A binder for this site on demethylmenaquinone methyltransferase from Actinomycetes has two kinds of chemistry to satisfy. Much of the surface is oily, built from aliphatic and aromatic side chains that favor being covered. Beside these lie arginines and exposed backbone groups, which need polar partners if they are to give up their water. All structures and outcomes described here come from computation, not measurement.

Target sequence: MNATVWRGLVQMGGLVVEGSVRGESSDVHAIFGKIAGYYDRMNIVLTLGGHSRWCREVVERAAPPAGGQLLDLATGTGAIALAAARGYPAVTVTGADFSEEMLARARTKPGADAVRWRHADAMRLPFEDESFDAITEGYLLRNVDDPAGALTEQWRVLRPGGRLVVLETCPPSGPARPVMRWGMRIIVPLLGRIVARDRSSYTYLESSTLAFQPPERIAETLSRLGFRDIGWRKRFFGTNVILWATKP

Starting binder, 68 residues: DEERERIRRELEGWFRAMEALVEFSEDPIDYFYDPDTGGYTTVRHDDHAHDDLRREIRELRRVLLALV

Backbone model:
Amino acid sequence: MNATVWRGLVQMGGLVVEGSVRGESSDVHAIFGKIAGYYDRMNIVLTLGGHSRWCREVVERAAPPAGGQLLDLATGTGAIALAAARGYPAVTVTGADFSEEMLARARTKPGADAVRWRHADAMRLPFEDESFDAITEGYLLRNVDDPAGALTEQWRVLRPGGRLVVLETCPPSGPARPVMRWGMRIIVPLLGRIVARDRSSYTYLESSTLAFQPPERIAETLSRLGFRDIGWRKRFFGTNVILWATKP
Amino acid sequence: DEERERIRRELEGWFRAMEALVEFSEDPIDYFYDPDTGGYTTVRHDDHAHDDLRREIRELRRVLLALV
């Protein structure tokens, strides 16, 4: 089992791609090529079909002012950033990600010239204090070791009066829970076959698709950091959440 | 081939189960955090949330069946 090297593959909603893989050099190249080529389709599956609509909703709730600055963190191939640039042409959009490979892919998308793409570590953002009017992030928090630390950086770079909007997975409840668990038992092995071309890789991919915290926990963390007007709305049977907050 | 057909049948059953859940969905509800209590209040919007869910299920079905 190649668990250590494959961590980057299962974090595709804010992807950090590791450069080391055990095995044949040609096999490594083929795997990375397949992952990059399937990213958009896998993103649709991992977000359960709602991704493009939810990305637009995230931007709308961020409400970037005309002439303002919006930062999209863990931008990946740029779904939220591109939606922002298209919907708000008077806003300066920066799409930041740790993965240069994801950014290279984002730069090939229609409309990519309207976005400022930046390499950035979410734990230590290369931006000055209070330099953004709005911050968006999709599936970042489940992929960092210290979510509160990442949110502290977002607080730092966000201007007073600015909004933070988070798109994240959350645990479903009630009758949706067993139904979604059933679906994951089908989907995860299927995706593993596409990515790794053998069954041993299923286990690694499966373990990384667990839902993040309940939105109440995220809201509590935001409140402790000083954010106000905190709210959320669940999507797709409670498997996903859009959460918003304002820096006073 | 037989394995593909098994996966397809399992997915179709799952899609039917999700369609059955749409009738019991309470989306959309907005939740508002209360820092004094650590709880929240809710506001229900008169939206057609079932149409959004059906659209999302249809897109997921399309993408997943193409992978099989």

In the starting model, the binder's first helix lies along the target helix bearing V179, W182 and I186. Its second helix runs past target L48 and R53, and both helices meet the target's loop phenylalanines, F236 and F237. A binder strand pairs with the target backbone at I230 and W232. Each mutant is made from the working design, the best one so far, and compared with it.

The first mutation, I57Y, replaces a second-helix isoleucine that rests against target F236 and F237. The modelled interface deteriorates. The tyrosine contacts target L48 instead of the two phenylalanines, which suggests that its long, flat ring does not fit the space the isoleucine fills. The working design keeps I57.

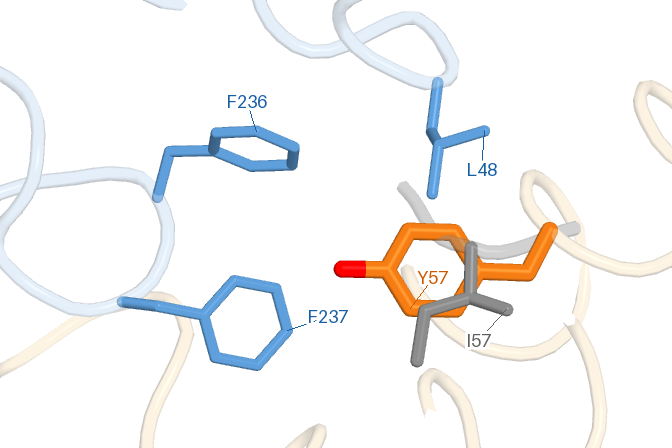
I57Y with target L48, F236 and F237, showing the old side chain in gray, the new one in orange and target residues in blue. Each close-up shows one of several predicted models, with close polar atoms joined by dashes; a bond that most other predictions lack is treated as absent in the text.

A17D puts a carboxylate on the first helix, where alanine touches target V179 and W182. The modelled interface is about as good as before. The aspartate keeps the V179 contact but not the one with W182, and binder E10 loses its hydrogen bond to that tryptophan. Position 17 may be exposed enough for a charge to stay hydrated. The mutation is not kept.

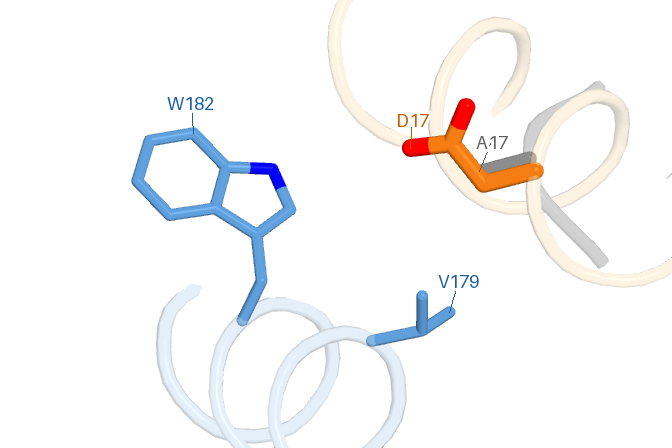
A17D beside target V179 and W182.

Binder E10, earlier in the same helix, hydrogen-bonds to target W182 and lies against both W182 and I186. E10Q removes its charge while preserving its shape, and the modelled interface holds steady. The glutamine retains only the I186 contact, so the hydrogen bond appears to contribute little. E10 stays.

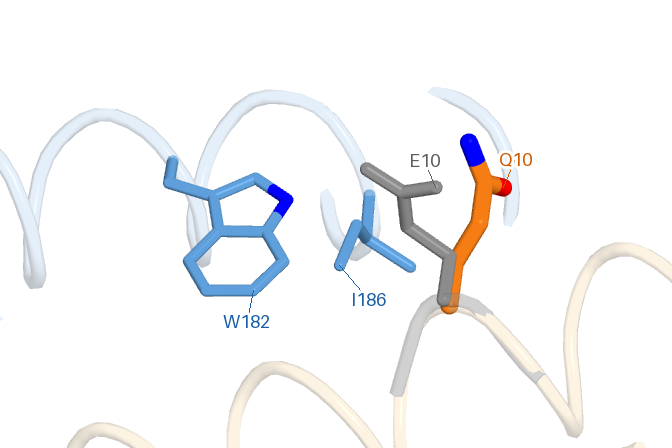
E10Q with target W182 and I186.

G13S adds a small side chain to a first-helix glycine that only grazes target W182. Here the modelled interface improves. The serine settles against the tryptophan, and elsewhere binder E26 gains a salt bridge to target K234 while binder D52 loses one to target R235. Serine plausibly fills a small gap beside the ring, and it may also steady the helix, since glycine is unusually flexible. This mutant becomes the working design.

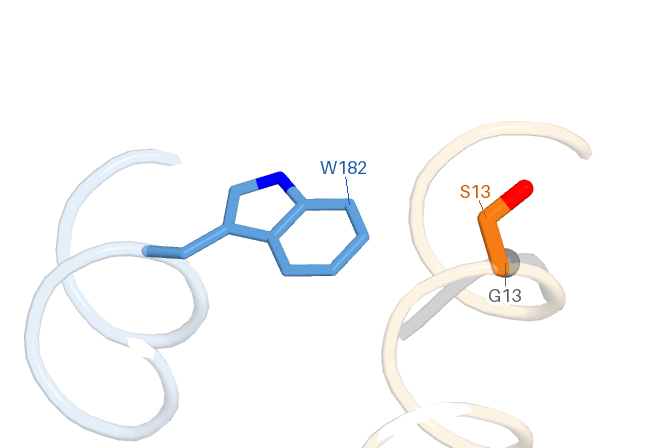
G13S next to target W182.

F24L exchanges a ring for a branched side chain at the end of the first helix, where the phenylalanine has no consistent contact with the target. There is no appreciable change in the modelled interface. Leucine makes no lasting contact either, as expected of a position with little direct role in binding. Binder L60 and L64 trade target M12 for target L48 and V45, respectively, without evident effect. F24 is retained.

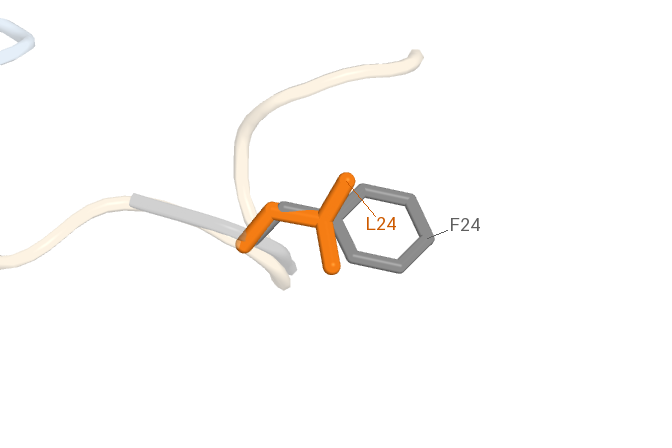
F24L, with no target residue near enough to be drawn.

E10L returns to the glutamate that hydrogen-bonds to target W182 and touches I186, this time making it nonpolar. The modelled interface again comes out about even. Leucine contacts target W182 and I187, and binder I7 reaches target L190, but binder L11 and S13 lose their contacts with target I186 and W182. With glutamate, glutamine and leucine performing alike, position 10 seems to need neither a charge nor a hydrogen bond. The working design is unchanged.

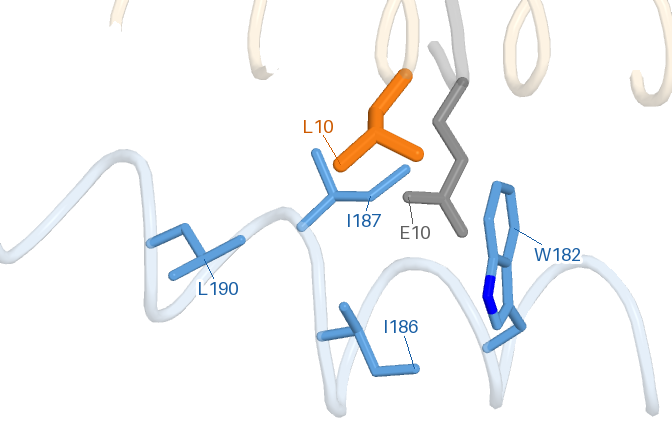
E10L among target W182, I186, I187 and L190.

I57V shortens by one carbon the second-helix isoleucine, which in the working design leans on target F237. With this mutation the modelled interface deteriorates. Valine still reaches both target F236 and F237, so its contacts alone do not explain the result, although binder S25 does lose touch with F237. Because the larger tyrosine also fares worse, a reasonable inference is that this position is sensitive to size and shape. Isoleucine stays.

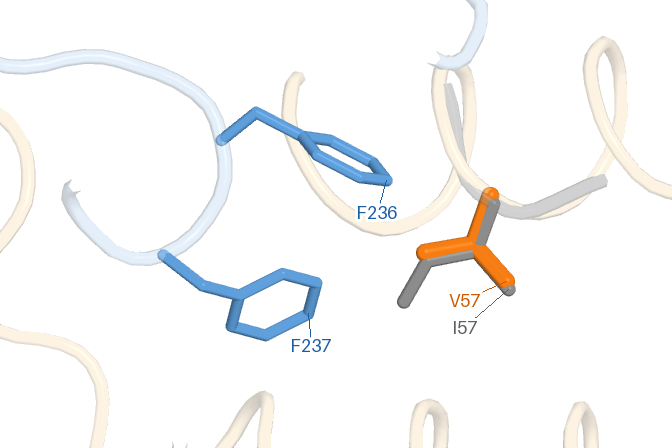
I57V against target F236 and F237.

V22Q places a polar amide late in the first helix, at a valine that touches target F237 in the starting model. The modelled interface deteriorates sharply. Glutamine makes only glancing contact with F237, and binder M18 and L21 lose target F236 and P175, respectively. A compact nonpolar side chain probably holds this cluster together in a way that a longer, water-seeking one cannot. The mutant is discarded.

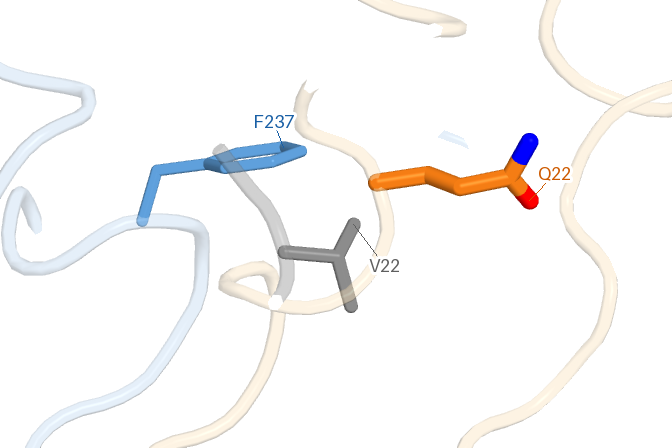
V22Q near target F237.

Binder S25 sits in the loop after the first helix and also touches target F237. Enlarging it with S25F makes the modelled interface deteriorate. The new ring contacts target A176 as well as F237, but binder E26 loses its salt bridge, and binder D27 loses both its contact with target R235 and its hydrogen bond to the F236 backbone. The bulk probably displaces the loop, so added nonpolar contact comes at the cost of polar pairing. S25 remains.

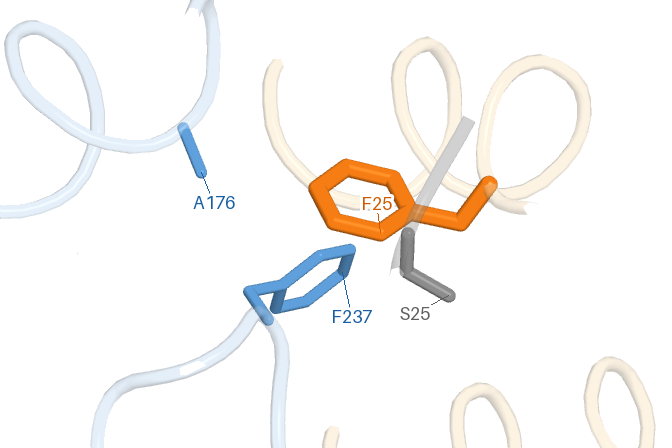
S25F with target A176 and F237.

W14S removes a large ring system from the first helix. The tryptophan lies across target V179, W182, G183, I186 and I187 and hydrogen-bonds to the V179 backbone. A large deterioration of the modelled interface follows, and the binder shifts position. Serine just brushes target I186, while binder E10 loses its contacts with W182 and I186. Tryptophan likely acts as an anchor, covering the flat spot left by the target's glycine and supplying a hydrogen bond from the same ring. W14 is kept.

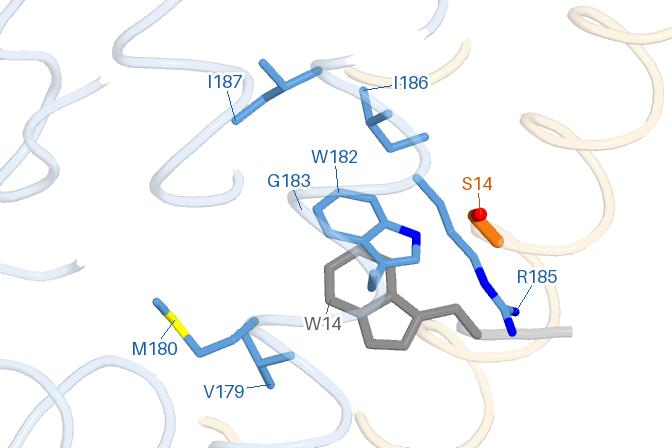
W14S facing target V179, M180, W182, G183, R185, I186 and I187.

In L53N, a second-helix leucine that contacts target F236 and F237 gives way to a polar residue of similar size. The modelled interface deteriorates. Asparagine holds on to F237 alone, and nearby binder D27 loses its hydrogen bond to the F237 backbone. An amide is probably a poor partner for these rings, which offer little to replace the water it sheds. The working design keeps its leucine.

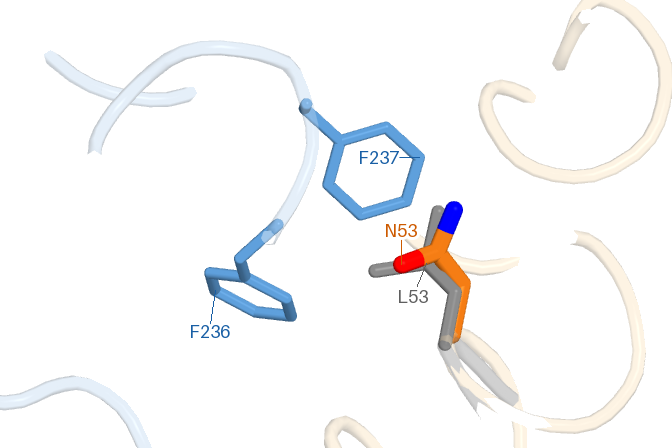
L53N beside target F236 and F237.

Farther along that helix, binder E59 touches target G49, hydrogen-bonds to the G50 backbone and forms a salt bridge with target R53. E59N leaves the modelled interface essentially unchanged. Asparagine gives up the salt bridge but still touches G49 and now hydrogen-bonds to its backbone. The ion pair may be worth little because water competes for it, or the new hydrogen bond may compensate. The mutation is not carried forward.

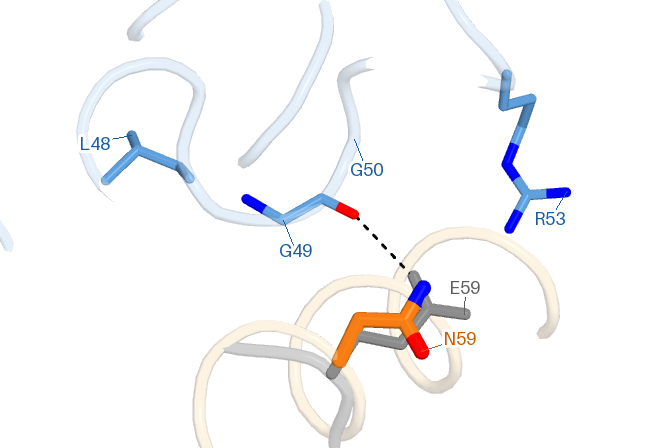
E59N with target L48, G49, G50 and R53.

L53D puts a negative charge in place of the binder leucine that meets target F236 and F237. The modelled interface deteriorates with this substitution too. Like asparagine, aspartate keeps F237 and loses F236, and the polar contacts of binder E26 and D27 are disturbed. Since the neutral and charged replacements both fare worse, the likely cause is the loss of leucine's nonpolar surface more than the charge itself. L53 stays.

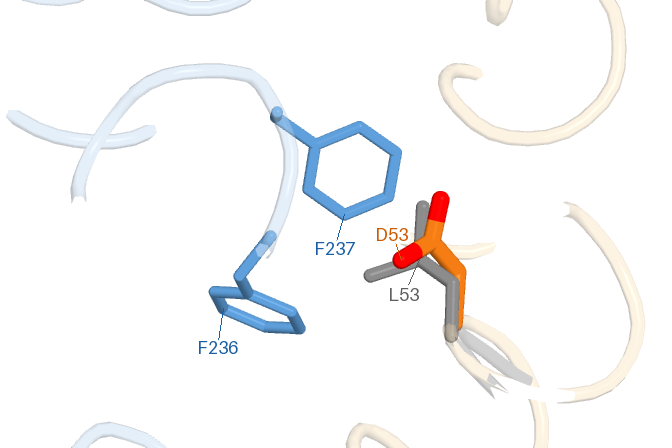
L53D beside target F236 and F237.

L21V trims a first-helix leucine that contacts target P175, V179 and F237. The modelled interface neither gains nor loses much. Valine keeps F237 and picks up A176, while binder F24 takes over the contact with target P175. This part of the nonpolar patch seems able to accommodate a smaller side chain by rearranging. With nothing gained, L21 is retained.

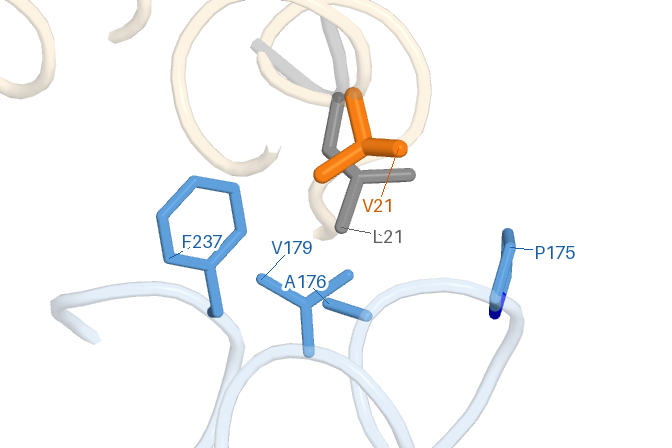
L21V among target P175, A176, V179 and F237.

Binder D27, in the loop leading to the first strand, lies against target R235 and hydrogen-bonds to the backbone of F236 and F237. When D27M is introduced, the modelled interface deteriorates. Methionine finds no stable contact, and binder S25 and E26 lose their partners as well. A short carboxylate is well suited to accepting hydrogen bonds from backbone NH groups, and it probably pins the two loops together as methionine cannot. The aspartate is kept.

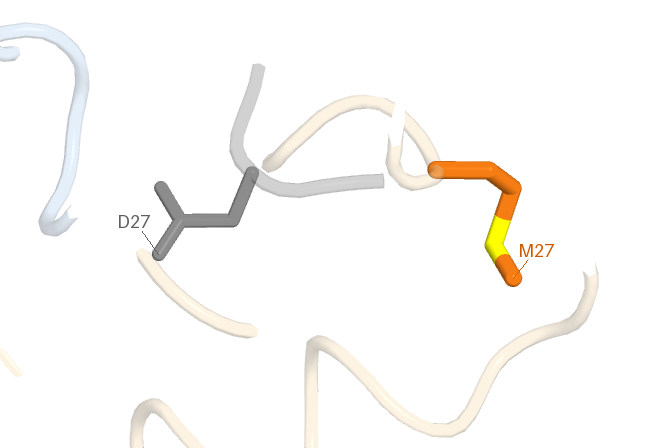
D27M, with the old binder laid onto the new pose and no target residue close enough to be drawn.

E26G deletes the neighboring loop side chain, which rests against target K234 and forms a salt bridge with it. The modelled interface stays roughly level. Glycine has no persistent target contact, so the bridge appears dispensable. Its appearance with G13S and its loss in several poorer mutants are therefore unlikely to explain those outcomes. The working design keeps E26.

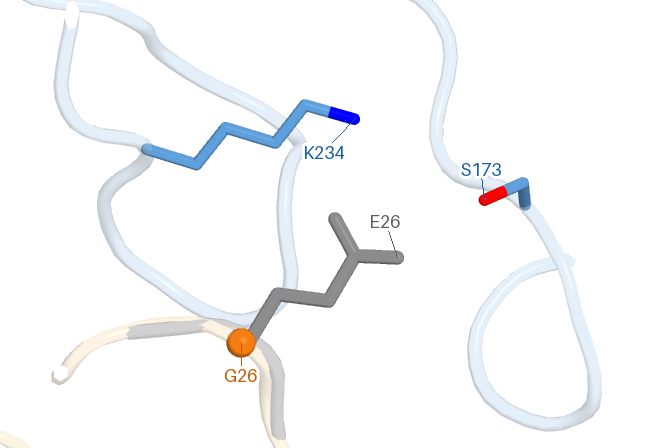
E26G near target S173 and K234.

P28N replaces a proline in the same loop that has no regular contact with the target. The modelled interface improves. Asparagine only skims target R233, too little to account for the gain. Elsewhere binder E56, I57 and L64 pick up target G49, F236 and V45, but these contacts also appear in mutants that do no better. Removing proline's rigid ring may let the loop settle more comfortably, though that is conjecture. The mutation is adopted.

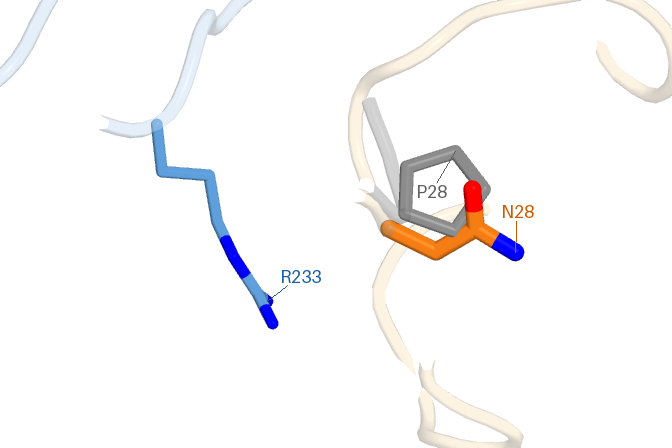
P28N next to target R233.

The best design overall is thus G13S/P28N. Its modelled interface is better than that of the starting binder and is predicted with confidence.

Final binder: DEERERIRRELESWFRAMEALVEFSEDNIDYFYDPDTGGYTTVRHDDHAHDDLRREIRELRRVLLALV

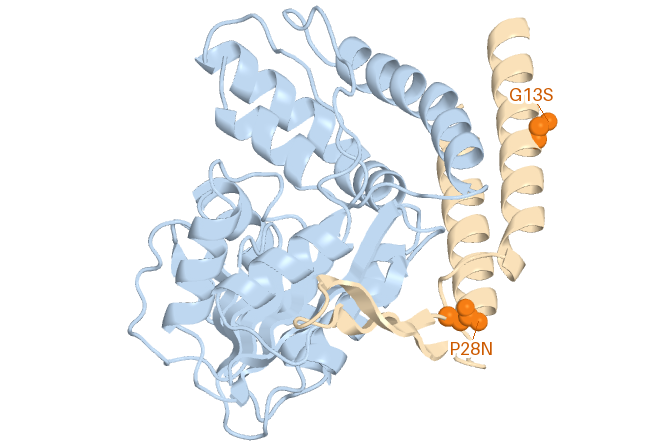
The whole final complex, with the target in pale blue, the binder in pale orange and the side chains that differ from the start as orange spheres.

For this target, the predictions favor a large aromatic anchor at binder position 14, covering the target helix around G183, and closely fitted aliphatic side chains around target F236 and F237: valine at binder position 22, leucine at 53 and isoleucine at 57. They also favor an aspartate at 27 to engage the backbone of that target loop, serine over glycine at 13 beside target W182, and asparagine over proline at 28. In the final model, binder Y31 and Y33 pair with the target strand, and binder D30 and E56 form salt bridges with target arginines, but these positions are untested.

Binder positions 10, 17, 21, 24, 26 and 59 tolerate the substitutions tried, and the salt bridges from 26 and 59 add little to predicted binding. The changes to avoid, according to the models, are shrinking the tryptophan anchor, placing polar groups at 22 or 53, making 57 larger or smaller, crowding the loop at 25, and replacing the carboxylate at 27 with a nonpolar side chain.